Researcher: The target is a pyridoxamine 5'-phosphate oxidase family protein from a Chloroflexota bacterium.

Target sequence: MTSPRAGRPHMPGYGIATGQEGILPWEWAQKRLENTRNYFVVSSRPDGRPHVMPVWALWLDGLLWFSTARTSTKARNLLANPQISVAVEHGDEAVILEGTAIVEEDHDVLEPVWAAYKAKYEWDVTGESMFFVTPRLVFAFIESSEQFAATATRWRFL

Starting minibinder: MSIKEYFSKKDELMEIARNVDKASKEEIERGLKLYEELTSDDDFDNGLVELEQAAEKLIEKLKQ

Here is the predicted structure of the unmutated complex.
């Protein structure tokens, strides 16, 4: 399993550290992606206006999974343009993911996803298709005057 | 409604639906009211699978 490349976000004027010291380990972001209850999903309408909606989601095997009806605004947006941004609900330890969202319909692939989703939310969505998000970039920020500039981190996936 | 109210109401609806077999008529009616509040805004995205499934369970229980 390939780890993403860690570096710094481009934020001129914020005093963001330029060296490797203070870069957060990828496991820091993964724990927050795994343990967050609500996620904000951002998609693009056909006219370019953003749409944001909180969803339940599951971080499993390097992908973020969520279920939504195909007729929903977010589903229609993502079927037309798969570019997505996702933020965990916590702003004080922010994790922001950018990537692409694709529908998975294969029940053999979905069986372990449905099981883990049920374990996380105590709600059974067995039988439902799900979007999976493949990350391209992940950002992390800690809201602290002592840590923000030193620990701001960007992970890049290929 | 605020995002905090949204999460609180969603959690309440889902809890009623998890326990639908033991829910009173009043609890089921409360759950259906929450569903309407959570889904009533035209600009709000109504397509959350868990909300739709919860409402279906509550409606089916009322028929019994």
């Amino acid at each position: 399993m390939t780890s993403p490349r860690a570096g710094r976000p481009h934020m001129p004027g914020y005093g963001i550290a330029t060296g490797q010291e203070g870069i957060l380990p990828w496991e820091w972001a993964q724990k927050r992606l795994e343990n967050t209850r609500n996620y904000f999903v951002v998609s693009s309408r056909p006219d370019g206006r953003p749409h944001v909606m909180p969803v339940w989601a599951l971080w499993l095997d390097g992908l973020l999974w969520f279920s939504t009806a195909r007729t929903s605004t977010k589903a229609r947006n993502l079927l037309a343009n798969p570019q997505i941004s996702v933020a965990v609900e916590h702003g004080d330890e922010a994790v922001i993911l950018e990537g692409t969202a694709i529908v998975e319909e294969d029940h053999d692939v979905l069986e372990p996803v449905w099981a883990a989703y049920k374990a996380k939310y105590e709600w059974d969505v067995t039988g439902e298709s799900m979007f999976f998000v493949t990350p391209r970039l992940v950002f992390a920020f800690i809201e602290s005057s002592e840590q923000f500039a030193a620990t701001a981190t960007r992970w890049r996936f290929l | 409604m605020s995002i905090k109210e949204y999460f609180s109401k969603k959690d309440e609806l889902m809890e009623i639906a998890r326990n639908v077999d033991k829910a009173s008529k009043e609890e089921i009616e409360r759950g259906l009211k929450l569903y309407e509040e959570l889904t009533s805004d035209d600009d709000f995205d109504n397509g959350l699978v868990e909300l739709e499934q919860a409402a279906e369970k509550l409606i089916e229980k009322l028929k019994q």

Modeller: All structures and outcomes here are computed predictions, untested by experiment.

Researcher: Is arginine in place of the binder's Lys57 predicted to mature affinity?

Modeller: No, predicted affinity stays flat. Both long, positive side chains lie against target Trp123 from the binder's third helix, although binder Asp45 loses contact with target His51 and Met53. We keep the starting design as the parent sequence.

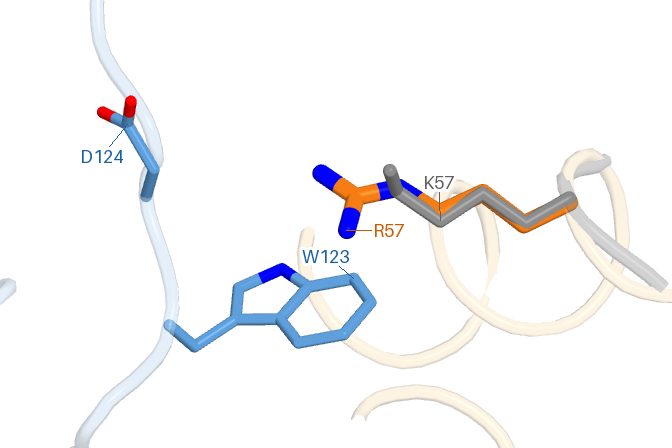
Arginine (orange) in place of Lys57 (gray), with target Trp123 and Asp124 (blue). Only one of the repeated predictions is pictured each time, with dashes for its possible hydrogen bonds; a bond that most other predictions lack is treated as absent in the text.

Researcher: Is the variant with serine in place of Leu48 expected to bind worse than the parent sequence?

Modeller: No, it's predicted to bind better. This loop leucine rests on target Met53, whereas serine only grazes target Ala69. Binder Asp45 sheds some packing, but binder Asn46 now meets Met53 and hydrogen-bonds to the target's Pro54 backbone, and binder Phe7 reaches target Phe40. The smaller residue may let the loop reseat. Ser48 carries forward.

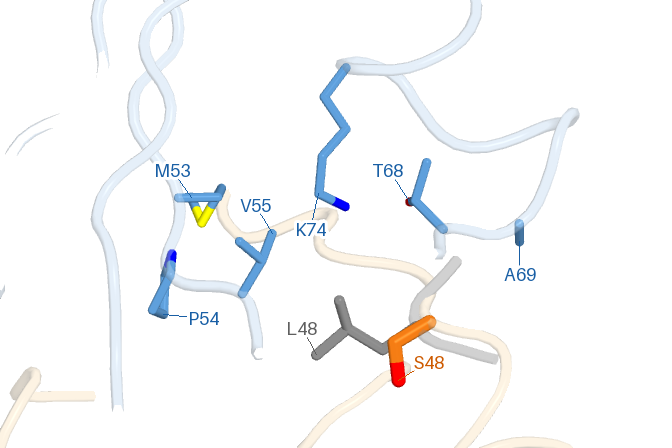
Serine in place of Leu48, near target Met53, Pro54 and Ala69.

Researcher: Will phenylalanine in place of Glu50 strengthen modelled binding?

Modeller: No, it weakens it greatly, leaving no reliable bound structure. The third-helix glutamate sits against target Trp56 and Trp123. Despite those aromatic neighbours, the site may need a flexible, polar side chain. Glu50 stays.

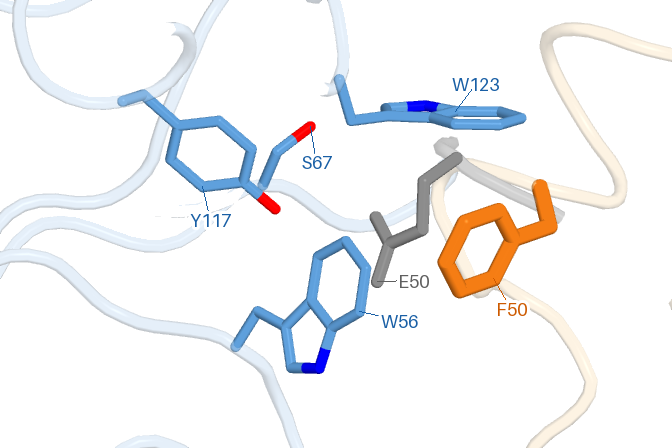
Phenylalanine in place of Glu50, with target Trp56, Tyr117 and Trp123.

Researcher: Tell me whether isoleucine in place of Phe44 makes predicted binding better or worse.

Modeller: Worse, so Phe44 stays. Either side chain touches target Met53 from the loop, so the contacts don't explain it. Perhaps a flat ring suits methionine's sulfur better than a branched chain does.

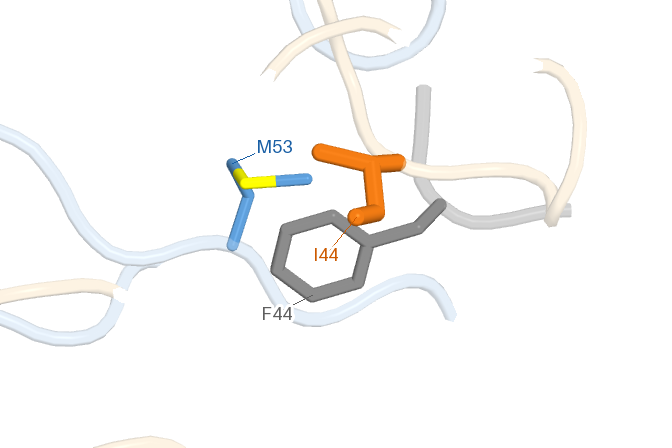
Isoleucine in place of Phe44, beside target Met53.

Researcher: How does methionine in place of Ala17 alter modelled recognition of the target?

Modeller: Recognition worsens sharply, and the binder's placement becomes uncertain. Alanine, in the first helix, lies against target Trp123, probably with little room for anything longer. We keep Ala17.

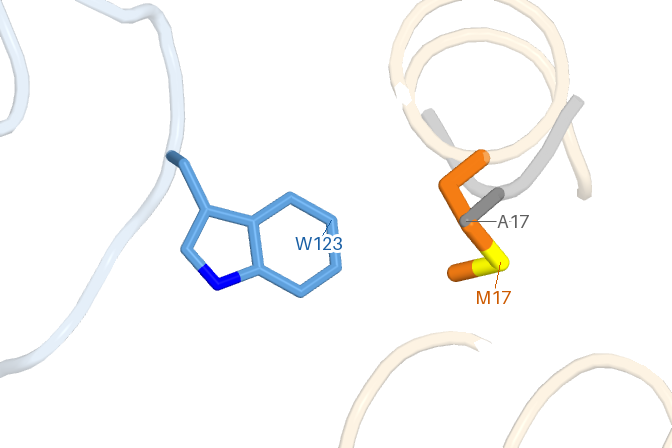
Methionine in place of Ala17, beside target Trp123.

Researcher: Would lysine in place of Gln53 count as an affinity-maturing substitution?

Modeller: No, predicted affinity erodes badly, and no credible complex emerges. The third-helix glutamine both rests against target Trp123 and hydrogen-bonds to it. Its amide can donate and accept hydrogen bonds, whereas lysine only donates and brings a charge, which may explain the loss. Gln53 stays.

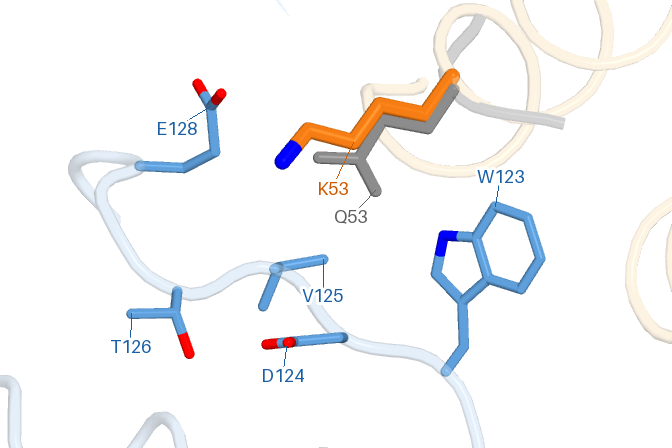
Lysine in place of Gln53, with target Trp123, Asp124 and Glu128.

Researcher: With valine in place of Arg18, is predicted binding worse than the parent sequence's?

Modeller: Yes, far worse, with no dependable binding arrangement. From the first helix, arginine hydrogen-bonds to the backbone of target Tyr121 and Glu122 and lies along Glu122 and Trp123. Valine cannot make those bonds, which seem to outweigh arginine's closeness to the target's like-charged Arg37. Arg18 remains.

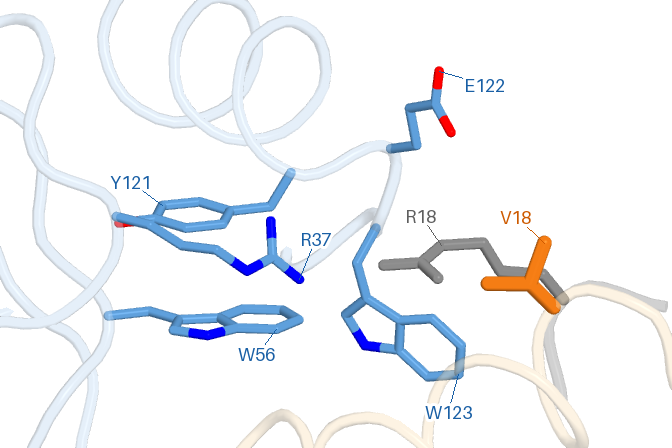
Valine in place of Arg18, with target Arg37, Tyr121, Glu122 and Trp123.

Researcher: Will lysine in place of Glu52 let the binder engage more strongly?

Modeller: Yes, more strongly in the prediction. The third-helix glutamate just brushes target Ala69, and lysine has no persistent target contact. However, the backbone of binder Asn46 takes over from Gly47 in hydrogen-bonding to target Lys74, while Gly47 pairs with the Ala69 backbone. The charge reversal may act indirectly, by settling the loop. Lys52 joins the parent sequence.

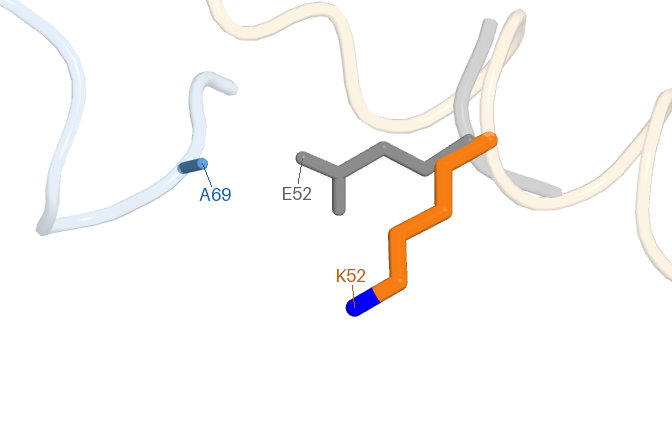
Lysine in place of Glu52, near target Ala69.

Researcher: Does aspartate in place of Tyr6 leave predicted binding better or worse?

Modeller: Much worse, and the binder cannot be placed with confidence. The first-helix tyrosine covers target Pro54. Aromatic rings pair well with proline, and a short, charged side chain is probably a poor substitute. Tyr6 stays.

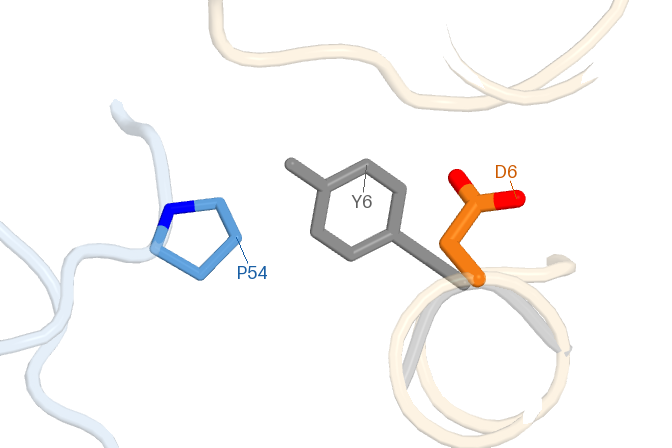
Aspartate in place of Tyr6, overlaid on the earlier design's pose, beside target Pro54.

Researcher: How does arginine in place of Lys57 alter recognition in the current parent sequence?

Modeller: Predicted recognition is essentially unchanged, as in the first round. Either residue leans on target Trp123, and arginine's broader tip apparently adds nothing. We keep Lys57.

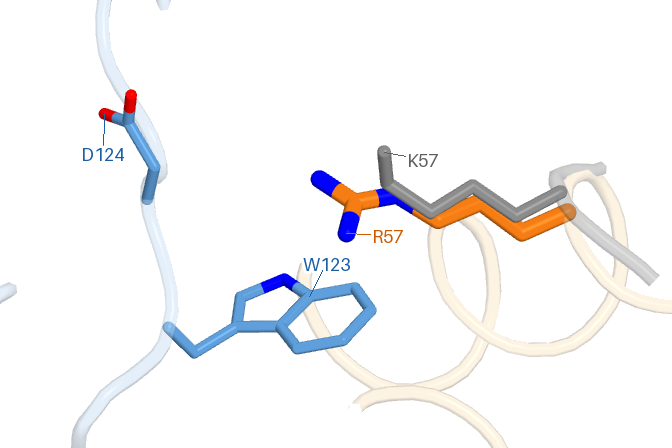
Arginine in place of Lys57, with target Trp123 and Asp124.

Researcher: Is methionine in place of Asn46 expected to mature affinity?

Modeller: No, expected affinity drops steeply, and the docking becomes unreliable. This loop asparagine hydrogen-bonds to target Lys74 and the Pro54 backbone. Methionine is longer and nonpolar, so it probably leaves polar groups here unsatisfied. Asn46 remains.

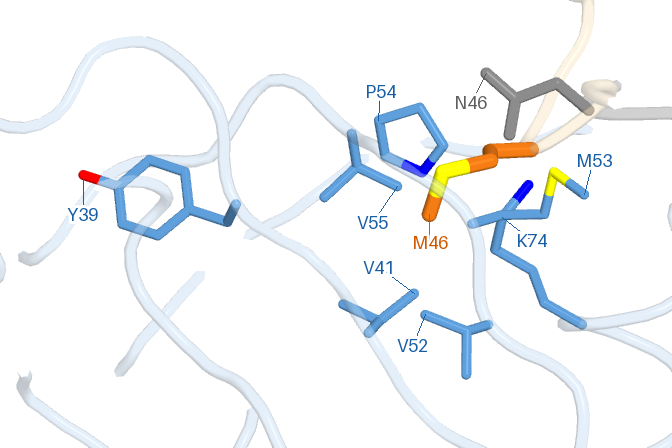
Methionine in place of Asn46, overlaid on the earlier design's pose, with target Met53, Pro54 and Lys74.

Researcher: Is the variant with isoleucine in place of Ala17 a worse binder?

Modeller: Yes, it's predicted to be far worse, with no trustworthy fit to the target. Like methionine, isoleucine adds bulk where alanine meets target Trp123, again suggesting that space is tight. Ala17 stays.

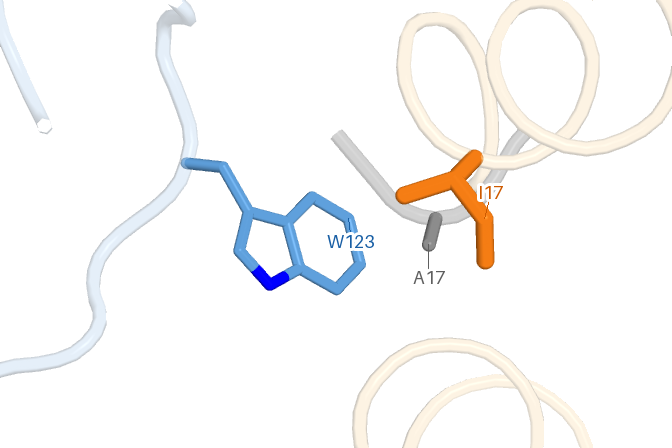
Isoleucine in place of Ala17, beside target Trp123.

Researcher: Will threonine in place of Asp42 make engagement stronger?

Modeller: Yes, the modelled binder engages more strongly. Neither loop residue stays in touch with the target, so contacts offer no explanation. Removing a negative charge might affect the loop's shape. Thr42 carries forward.

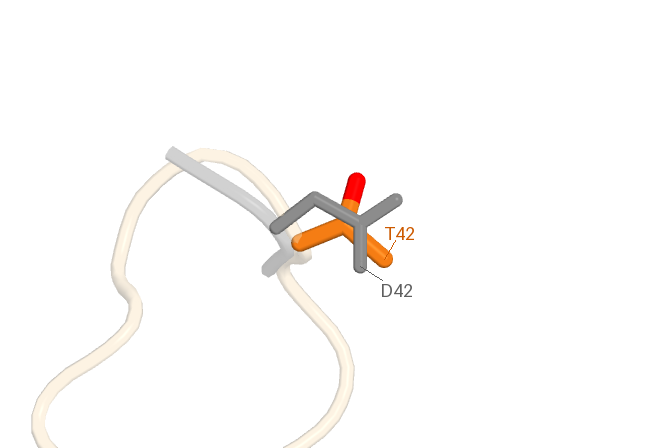
Threonine in place of Asp42, with no target residue close enough to draw.

Researcher: Tell me how aspartate in place of Gly47 compares with the parent sequence.

Modeller: Its predicted binding is far worse. The loop glycine's backbone hydrogen-bonds to target Thr68 and Ala69. Aspartate only skims that region, and binder Asn46 loses its bonds to target Pro54 and Lys74 too. The loop probably needs glycine's small size or backbone freedom, so Gly47 stays.

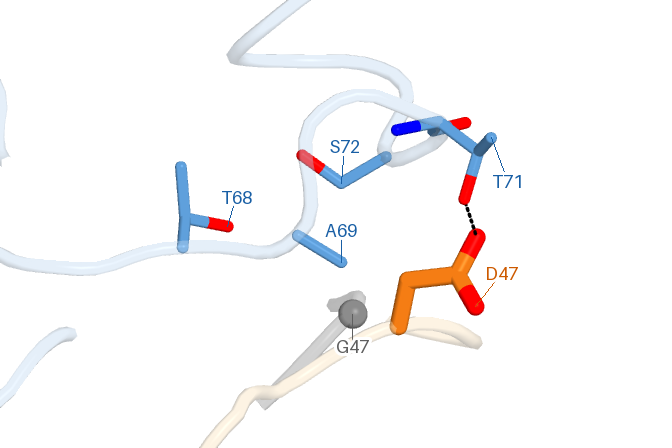
Aspartate in place of Gly47, with target Thr68, Ala69, Thr71 and Ser72.

Researcher: What does aspartate in place of Asn46 do to recognition?

Modeller: Modelled recognition is about the same. Aspartate gives up the bond to the target's Pro54 backbone, but forms a salt bridge with target Lys74, hydrogen-bonds to Thr73 and nestles against His51 and Ser72. Meanwhile, binder Phe44 leaves target Met53, and binder Glu50 loses its hydrogen bond to target Tyr117. Gains and losses seem to cancel, and we keep Asn46.

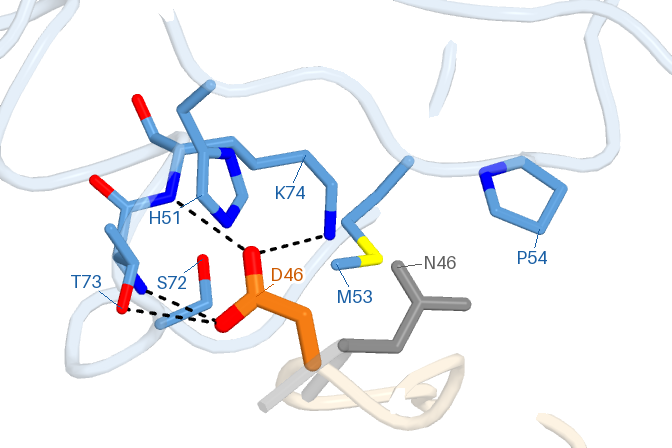
Aspartate in place of Asn46, with target His51, Pro54, Thr73 and Lys74.

Researcher: Would alanine in place of Phe7 mature affinity?

Modeller: No, computed affinity erodes severely, and no convincing complex forms. From the first helix, phenylalanine spans target Asn38, Phe40 and Pro54. A lone methyl group may offer this patch too little. Phe7 remains.

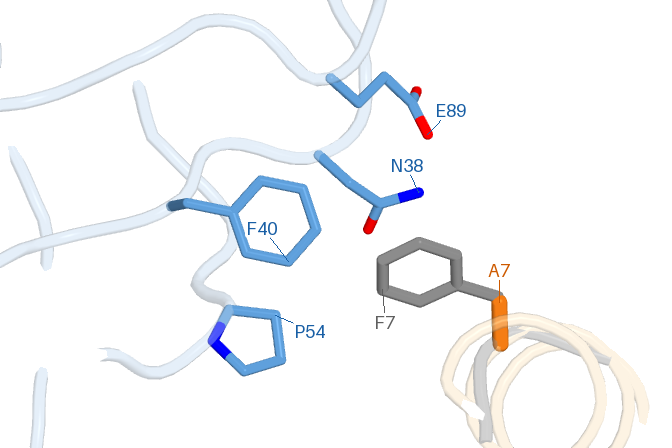
Alanine in place of Phe7, overlaid on the earlier design's pose, with target Asn38, Phe40 and Pro54.

Researcher: Does the variant with leucine in place of Arg18 bind worse?

Modeller: Yes, far worse by prediction. Leucine still touches target Glu122, but loses Trp123 and the hydrogen bonds to the Tyr121 and Glu122 backbone. Together with valine, this suggests that hydrophobic bulk cannot replace arginine's reach and polar tip. Arg18 stays.

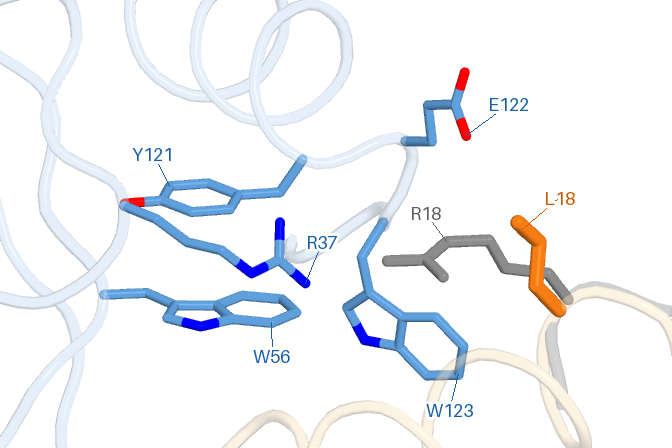
Leucine in place of Arg18, with target Tyr121, Glu122 and Trp123.

Researcher: Will threonine in place of Phe7 let the binder engage more strongly?

Modeller: No, about as strongly in the model. Threonine keeps contact with target Pro54 while giving up Asn38 and Phe40. The ring therefore seems dispensable, and reaching Pro54 may suffice, though the contacts don't fully explain the gap between threonine and alanine. We keep Phe7.

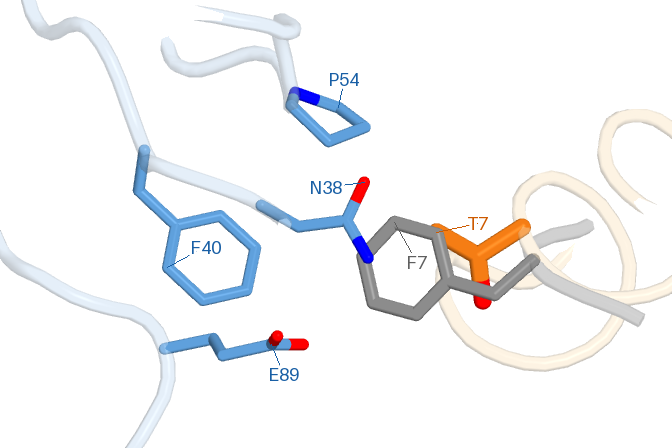
Threonine in place of Phe7, with target Asn38, Phe40 and Pro54.

Researcher: Which design comes out best overall?

Modeller: The one combining Thr42, Ser48 and Lys52. It is predicted to bind far better than the starting design, with a confidently modelled interface.

Final sequence: MSIKEYFSKKDELMEIARNVDKASKEEIERGLKLYEELTSDTDFDNGSVELKQAAEKLIEKLKQ

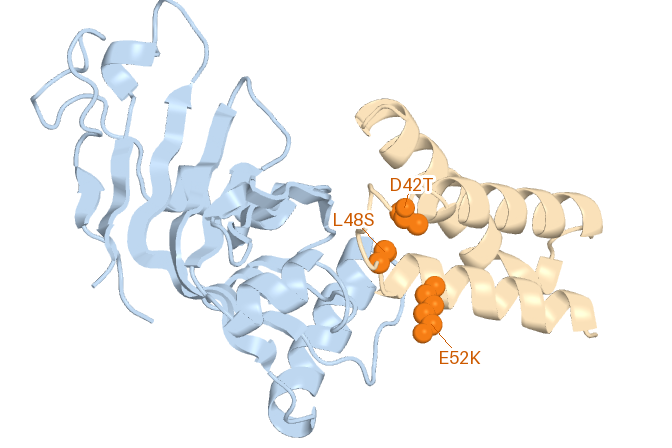
The final complex, with the target pale blue, the binder pale orange and the side chains that differ from the start as orange spheres.

Researcher: What does this target want from a binder?

Modeller: The predictions favor surrounding target Trp123 with a small residue at binder position 17, arginine at 18 to reach the nearby target backbone, glutamine at 53, and lysine or arginine at 57. Binder Glu50 suits target Trp56 and Tyr117. Binder Met14 also touches both tryptophans, and Asp11 forms a salt bridge with target Arg37, though neither is varied here.

Around target Met53 and Pro54, they favor aromatic rings at binder positions 6 and 44, and phenylalanine or threonine at 7. The binder's loop does best with asparagine or aspartate at 46 facing target Lys74, and glycine at 47 against target Thr68 and Ala69. The predicted gains come from Thr42, Ser48 and Lys52, which themselves have little or no target contact.

The predictions argue against bulk at binder position 17, hydrophobic replacements at 18, 46 or 50, aspartate at 6 or 47, alanine at 7, isoleucine at 44 and lysine at 53.